Minibinder variants against methionyl-tRNA formyltransferase

Target, methionyl-tRNA formyltransferase from Lactobacillales: MDFAVNVHASLLPKHRGGAPIHYALIQGDEEAGVTIMEMVKEMDAGDMISRRSIPITDEDNVGTLFEKLAIVGRDLLLDTLPGYLAGEIQPEPQDPSQVTFSPNIKPEEEKLDWNKTNRQLFNQIRGMNPWPVAHTFLKEDRFKIYEALPVEGQGAPGEILSIGKKELIVATAEGALSLKQVQPAGKPKMDITSFLNGVGRTLTVGERFGD

Starting binder: MKIAAIFDGIFKGYKLRWLLDVDNLYWGVFIRRTEENPSELDHTIEYSEEAKHPYLRRGFEDTLEGLIKLIEKAAQ

Computed backbone of the complex, before any changes:
């Protein structure tokens, strides 16, 4: 038996390139998946042999999808190869009009822009957790955000709207984010309660993240 | 593309190469016949420093196990 195939962690022709799992989350896709394709010289451009999708849920981030898609990819490859080698599967060309790209994440893409909607920032944050990790600035220091949830709220983008015992709510262009896991400059990653009891204890409503 | 792992192996008249990309579970799989016919898997695996994520290594190793079983079946 002779063959050369690629296992690619996207539903090709979407997300050709080096960061398909990140981009599926960042763009708010409803599904992720794996494509088995024939190996060709152009990156991720080979004819598609088989595909398998899974849903993306609001609990997913890059780490959870990597784990799920590793299992999907293994199972799909091993399910596909016998039929492919027997000539029972006809590979299908990728439709060029449906191709999208997911290049490797650049450092400048890690910065949060609070002028986006809460849903867009939620997707960016989870689409970079656990790596490379999205960040903003707080009092001119880099401030990493590992987890946040979209909530209702109105204010200036980046404005702290509410501080509770277990709650830090920050306005976005539309809606707000409830910060859950953060990493202040020079400190370890921590839950929001620990942050508010320690490094963040002097924060007040109306202060702004960003820039 | 960052390569998380490279496997090169020869087993029962088959040569296998497997590549794993750090960022996207990109798996390049080559298998072909060869005149070399060791009865036990003769192989090397190289891991990069970026292959620190347990899920990345686990998925790679599980898939490798499955590929070796396919070679065993084909060699019968």
């Amino acid at each position: 038996m002779d063959f050369a195939v690629n296992v690619h962690a996207s539903l090709l022709p979407k997300h050709r390139g080096g960061a398909p799992i990140h981009y599926a989350l960042i763009q708010g896709d409803e599904e992720a998946g794996v494509t088995i394709m024939e190996m060709v010289k152009e990156m991720d451009a080979g004819d598609m042999i088989s595909r398998r999708s899974i849903p993306i849920t609001d609990e997913d981030n890059v780490g959870t999808l990597f784990e799920k898609l590793a299992i999907v990819g293994r199972d799909l490859l091993l399910d596909t190869l016998p039929g492919y080698l027997a000539g029972e599967i006809q590979p299908e060309p990728q439709d060029p009009s449906q191709v999208t790209f997911s290049p490797n994440i650049k450092p400048e893409e890690e910065k949060l822009d609070w002028n986006k909607t809460n849903r867009q920032l939620f997707n960016q944050i989870r689409g970079m957790n656990p790596w490379p990790v999205a960040h903003t600035f707080l009092k001119e220091d880099r401030f990493k955000i590992y987890e946040a949830l979209p909530v209702e709220g109105q204010g200036a983008p980046g404005e702290i709207l509410s501080i509770g015992k277990k709650e830090l709510i920050v306005a976005t262009a539309e809606g707000a984010l409830s910060l859950k896991q953060v990493q202040p400059a020079g400190k370890p990653k921590m839950d929001i309660t620990s942050f508010l009891n320690g490094v963040g204890r002097t924060l007040t409503v109306g202060e702004r993240f960003g820039d | 593309m960052k390569i998380a792992a490279i496997f090169d192996g020869i087993f029962k008249g088959y040569k296998l190469r497997w590549l794993l990309d750090v960022d996207n579970l990109y798996w390049g799989v080559f298998i072909r016949r060869t005149e070399e016919n060791p009865s036990e898997l003769d192989h090397t695996i190289e891991y990069s420093e970026e292959a620190k994520h347990p899920y990345l290594r686990r998925g790679f190793e599980d898939t490798l196990e499955g590929l070796i079983k396919l070679i065993e079946k084909a060699a019968q």

All structures and binding outcomes here are computed predictions, not measurements.

1. G66M: predicted binding holds about steady versus the parent sequence, the starting binder. Gly66, in the binder's helix, only grazes target Leu78, whereas Met66 rests against target Leu78 and Leu81. Methionine suits this hydrophobic patch, but binder Leu70 loses its own contact with Leu81, so the effects may cancel. The change is not kept.

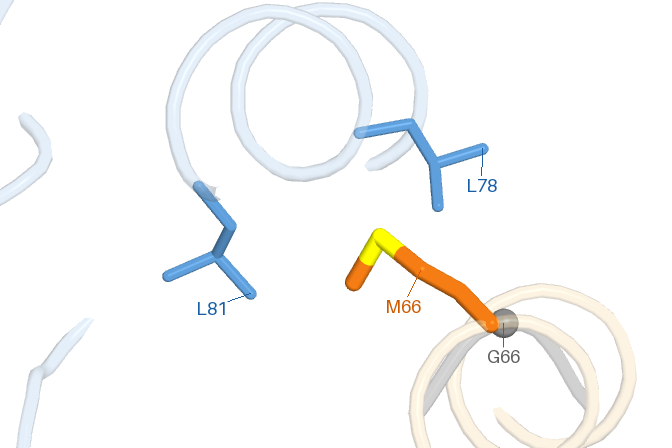
G66M beside target Leu78 and Leu81, with the old binder overlaid on the new pose, the old side chain gray, the new one orange and target residues blue. Only one of the repeated predictions is pictured each time, with dashes for its possible hydrogen bonds; a bond that most other predictions lack is treated as absent in the text.

2. R33K yields a mutant predicted to grip the target about as firmly as the parent sequence. Arg33, on the binder's third strand, has a backbone hydrogen bond to target Asp2. Lys33 only brushes target Met1 and Asp2, while binder Arg32 picks up a contact with Asp2. The conserved charge and the neighbor's help may explain the tolerance. Arg33 stays.

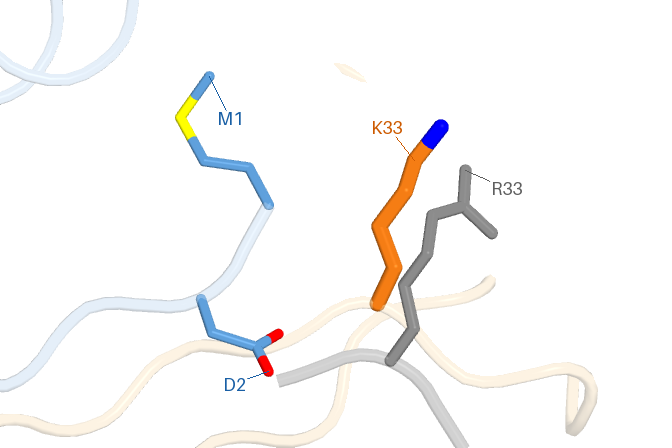
R33K near target Met1 and Asp2.

3. Grafting L67K onto the parent sequence loosens its predicted grip. Leu67, in the binder's helix, lightly touches target Leu77, Leu78 and Leu81. The mutant cannot be placed reliably on the target, so its contacts are unknown. A charged lysine is probably costly to bury beside these leucines, and Leu67 is retained.

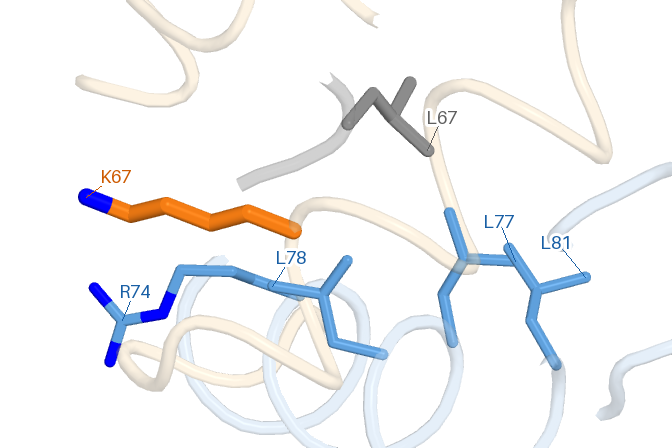
L67K overlaid on the parent pose, with target Arg74, Leu77, Leu78 and Leu81.

4. When Y26N and D62A go into the binder together, predicted affinity falls. In the parent sequence, Tyr26 lies against target Asn6 and hydrogen-bonds to it, while binder Asp62 forms a salt bridge with target Arg74. The mutant has no dependable binding geometry. Asparagine has less reach than tyrosine and alanine cannot pair with a charge, so either change could be responsible. Both are dropped.

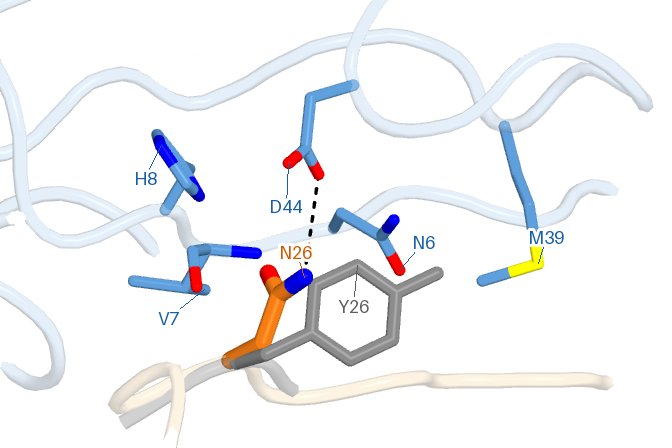
Y26N with target Asn6, Val7, His8, Met39 and Asp44.

5. L70A: predicted binding improves greatly over the parent sequence. Leu70, in the binder's helix, contacts target Leu81, but the smaller Ala70 nestles against Leu78, Leu81 and Pro82. The binder shifts, bringing its Trp18, Trp27 and Val29 against target Val7, Phe66 and Val5, respectively, and giving up contacts with target Met1, Pro20 and Leu69. Leucine may act as a wedge here, where a methyl group lets the helix settle. This mutant becomes the parent sequence.

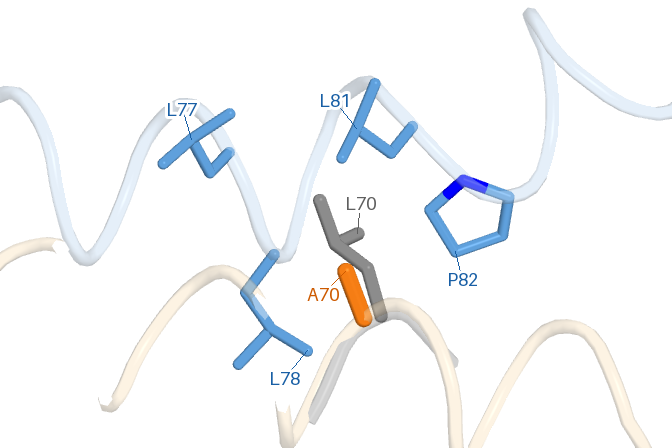
L70A with target Leu77, Leu78, Leu81 and Pro82, the old binder overlaid on the new pose.

6. D23L with R33D yields a mutant predicted to grip less firmly than the parent sequence. Binder loop residue Asp23 skims target Gly18 and Asn104, whereas Leu23 leans on target Trp131. Binder Arg33 hardly reaches target Met1, while Asp33 hydrogen-bonds to its backbone. Against these gains, binder Trp18, Trp27 and Tyr55 lose contact with target Val7, Phe66 and Gly63, respectively. The two effects cannot be separated, and neither change is kept.

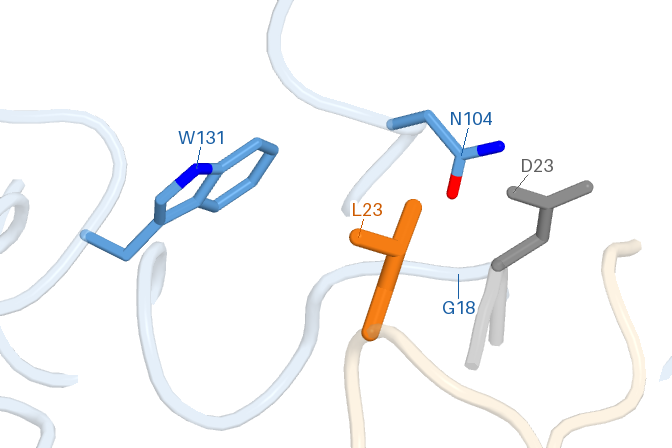
D23L with target Gly18, Asn104 and Trp131, the old binder overlaid on the new pose.

7. Grafting D23F onto the parent sequence sharply loosens its modelled grip. Like leucine, Phe23 trades light contacts with target Gly18 and Asn104 for packing against target Trp131. Binder Thr63 gains target Arg74, but the contacts lost in the previous mutant disappear again. This repetition suggests that a hydrophobic residue reaching for Trp131 disturbs more useful packing elsewhere. Asp23 stays.

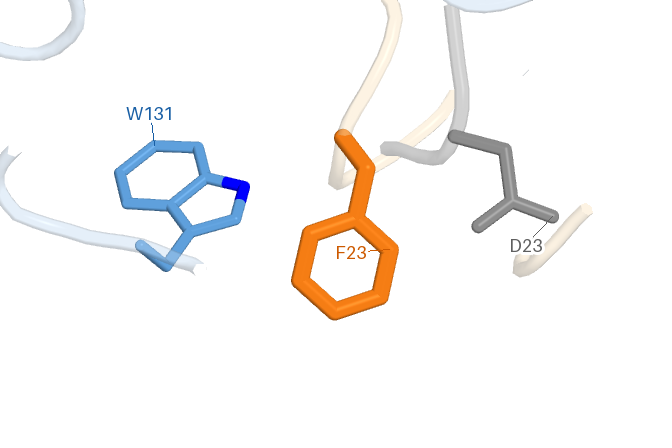
D23F beside target Trp131, the old binder overlaid on the new pose.

8. When G66Q goes into the binder, predicted affinity falls steeply. Gly66 makes glancing contact with target Arg74, Leu77 and Leu78, and no trustworthy placement emerges for the mutant. Size alone is an incomplete explanation, since methionine is tolerated in mutant 1. The polar amide may suit the leucines poorly, or the shift accompanying L70A may leave less room. Gly66 is retained.

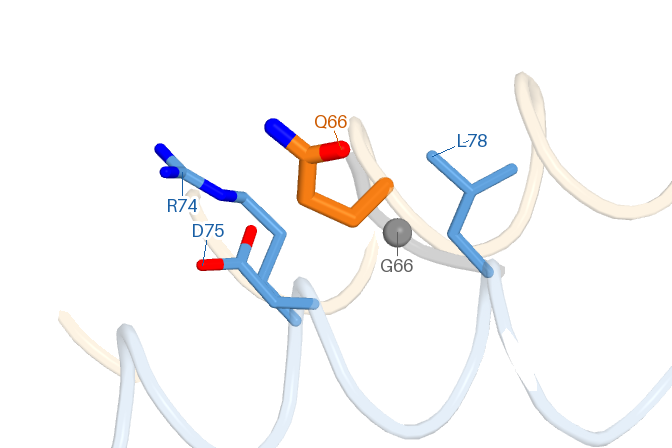
G66Q overlaid on the parent pose, with target Arg74, Asp75 and Leu78.

9. Y55R: predicted binding deteriorates severely versus the parent sequence. Tyr55, in the binder's helix, sits among target Gly63, Phe66, Glu67, Pro130 and Trp131. With Arg55, the binder's position is too uncertain to assign contacts. Arginine could in principle pair with Glu67, but it probably cannot replace an aromatic ring against this largely nonpolar surface. The change is discarded.

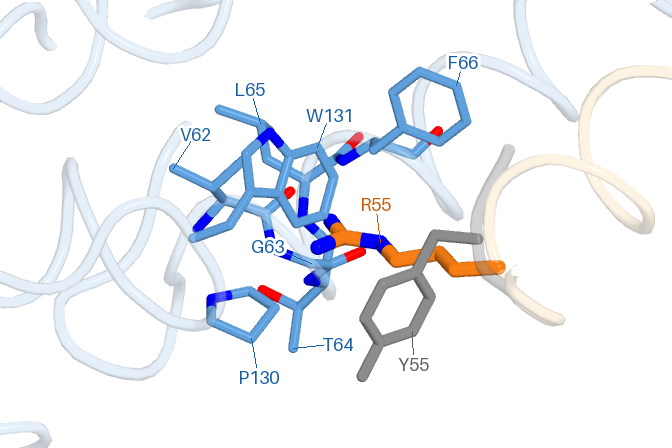
Y55R overlaid on the parent pose, with target Val62 through Phe66, Pro130 and Trp131.

10. H53N yields a mutant expected to grip the target more firmly than the parent sequence. His53, in a binder loop, scarcely meets target Trp131, while Asn53 packs against it. The compact amide may fit beside the indole ring more easily than histidine does. Unlike the changes at binder position 23, this one engages Trp131 without losing contacts elsewhere. H53N is carried forward.

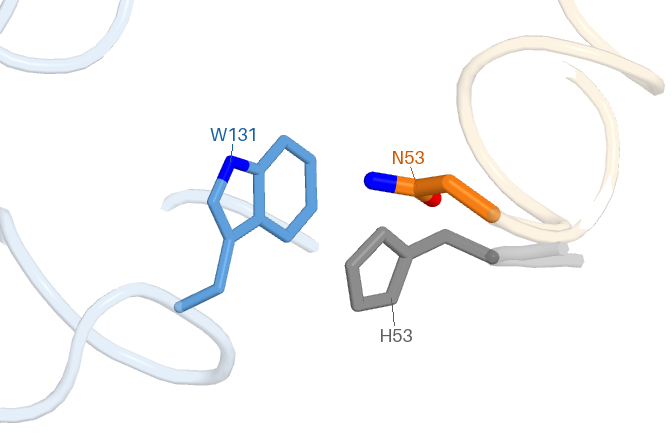
H53N beside target Trp131.

11. Grafting W27I and G59F onto the parent sequence greatly weakens its predicted grip. Binder Ile27 preserves the backbone hydrogen bond and packing that Trp27 makes with target Val7. Binder Gly59 only grazes target Ala70, whereas Phe59 presses on target Ala70 and Arg74. The binder shifts, gaining contacts with target Ala9, Arg74 and Leu78, but its Trp18 and Val29 no longer pack against target Val7 and Val5. The new ring may push the helices apart, or the missing tryptophan may leave a gap. Neither change is tested alone or kept.

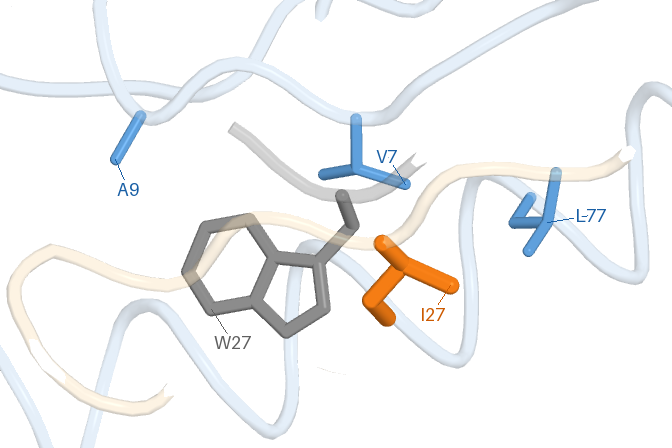
W27I with target Val7, Ala9 and Leu77.

12. When W18M goes into the binder, predicted affinity rises. Trp18, on the binder's second strand, touches target Val7 and Leu77, yet Met18 makes no lasting contact with the target. Binder Ala70 regains contact with target Leu78. The contacts do not readily explain the improvement, though a slimmer, flexible side chain may relieve crowding. W18M joins the parent sequence.

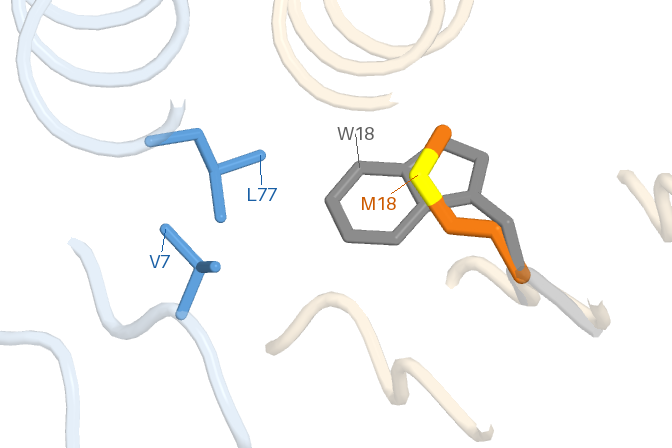
W18M with target Val7 and Leu77.

13. K15E: computed binding deteriorates sharply versus the parent sequence. Neither Lys15 nor Glu15, on the binder's second strand, consistently touches the target. The binder nevertheless moves: its Leu25 gains target Leu69 and Ala70, while its Tyr14, Asp23 and Asn24 lose contacts with target Leu85, Asn104 and Met43, respectively. The charge reversal presumably acts indirectly, through the binder's fold or longer-range electrostatics. Lys15 stays.

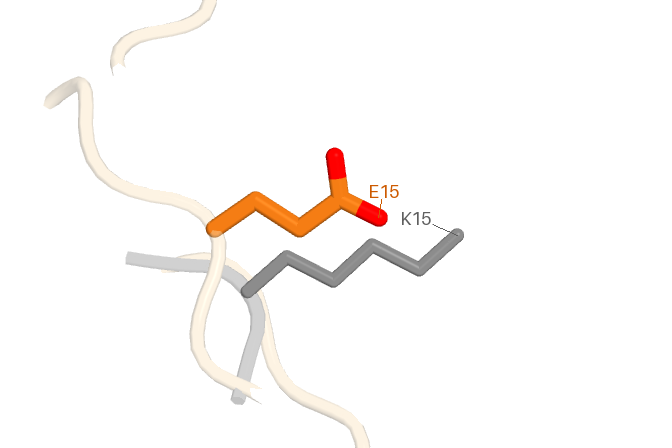
K15E, with no target residue near enough to draw.

14. F30L yields a mutant predicted to grip far less firmly than the parent sequence. Phe30, on the binder's third strand, spans target Ala4 and Met39, but Leu30 reaches only Ala4. The pose shifts, binder Asn24 moves to target Gly18 and Pro20, and the same contacts with target Leu85, Asn104 and Met43 vanish as in mutant 13. Hydrophobicity alone seems insufficient without the ring's reach and flat face. Phe30 is retained.

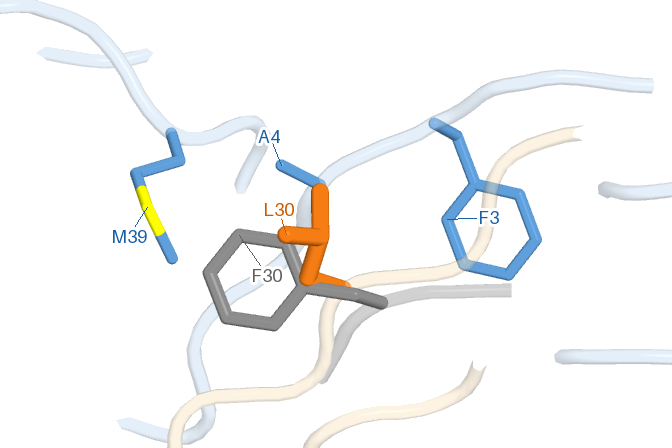
F30L with target Phe3, Ala4 and Met39.

15. Grafting Y26T and V29I onto the parent sequence improves its predicted grip. Both lie on the binder's third strand. Thr26 keeps the tyrosine's contact with target Asn6 and adds hydrogen bonds to target His8 and Asp44. Ile29 keeps the valine's backbone hydrogen bond and packing with target Val5 and also reaches target Leu77. Elsewhere, contacts form with target His8, Ala9 and Leu78, while others with Leu85, Asn104 and Ile71 lapse. A short hydroxyl side chain plausibly suits the polar site and an extra carbon the hydrophobic one, but their contributions are not separated. Both changes are kept.

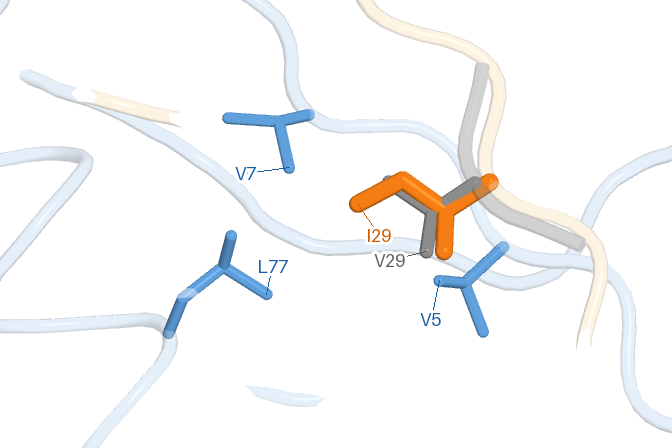
V29I with target Val5, Val7 and Leu77.

The best design carries W18M, Y26T, V29I, H53N and L70A. It is predicted to bind far better than the starting binder, and its interface is modelled with confidence.

Final binder: MKIAAIFDGIFKGYKLRMLLDVDNLTWGIFIRRTEENPSELDHTIEYSEEAKNPYLRRGFEDTLEGLIKAIEKAAQ

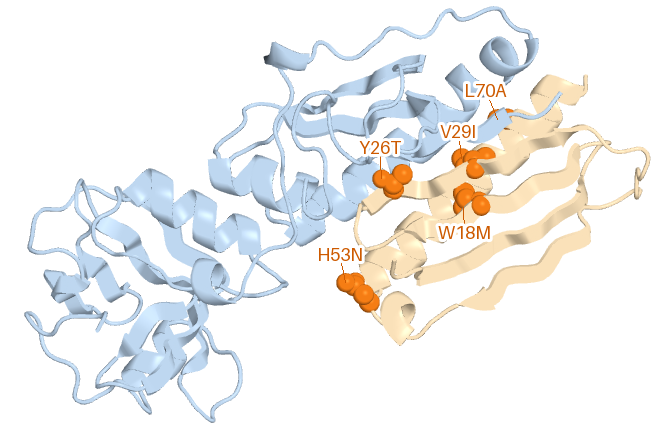
The final complex, with the target pale blue, the binder pale orange and side chains that differ from the start as orange spheres.

Against this target, the predictions favor a binder strand that pairs with the target's N-terminal strand, joining the backbones of binder Trp27, Ile29 and Ile31 to target Val7, Val5 and Phe3. Along it, they favor a hydrophobic Leu25 against target Ala9, Pro20, Ile21 and Phe66, an aromatic Phe30 that reaches target Met39, and the combination of a small polar Thr26 with a branched hydrophobic Ile29.

On the binder's helix, they favor aromatic Tyr55 beside target Phe66, Pro130 and Trp131, and a small Ala70 against target Leu78, Leu81 and Pro82. In the final model, binder Arg58 and Glu65 also form salt bridges with target Glu67 and Arg74. Off the helix, binder Asn53 and Met18 are preferred to the rings they replace.

The predictions disfavor large hydrophobic residues at binder position 23, glutamine at 66 or lysine at 67 beside the target's leucines, charge reversal at 15, and loss of the ring at 30 or 55. The pairs Y26N with D62A and W27I with G59F also fare poorly. Added bulk can create a local contact and still lower predicted affinity, so the fit of strand and helix together appears to matter most.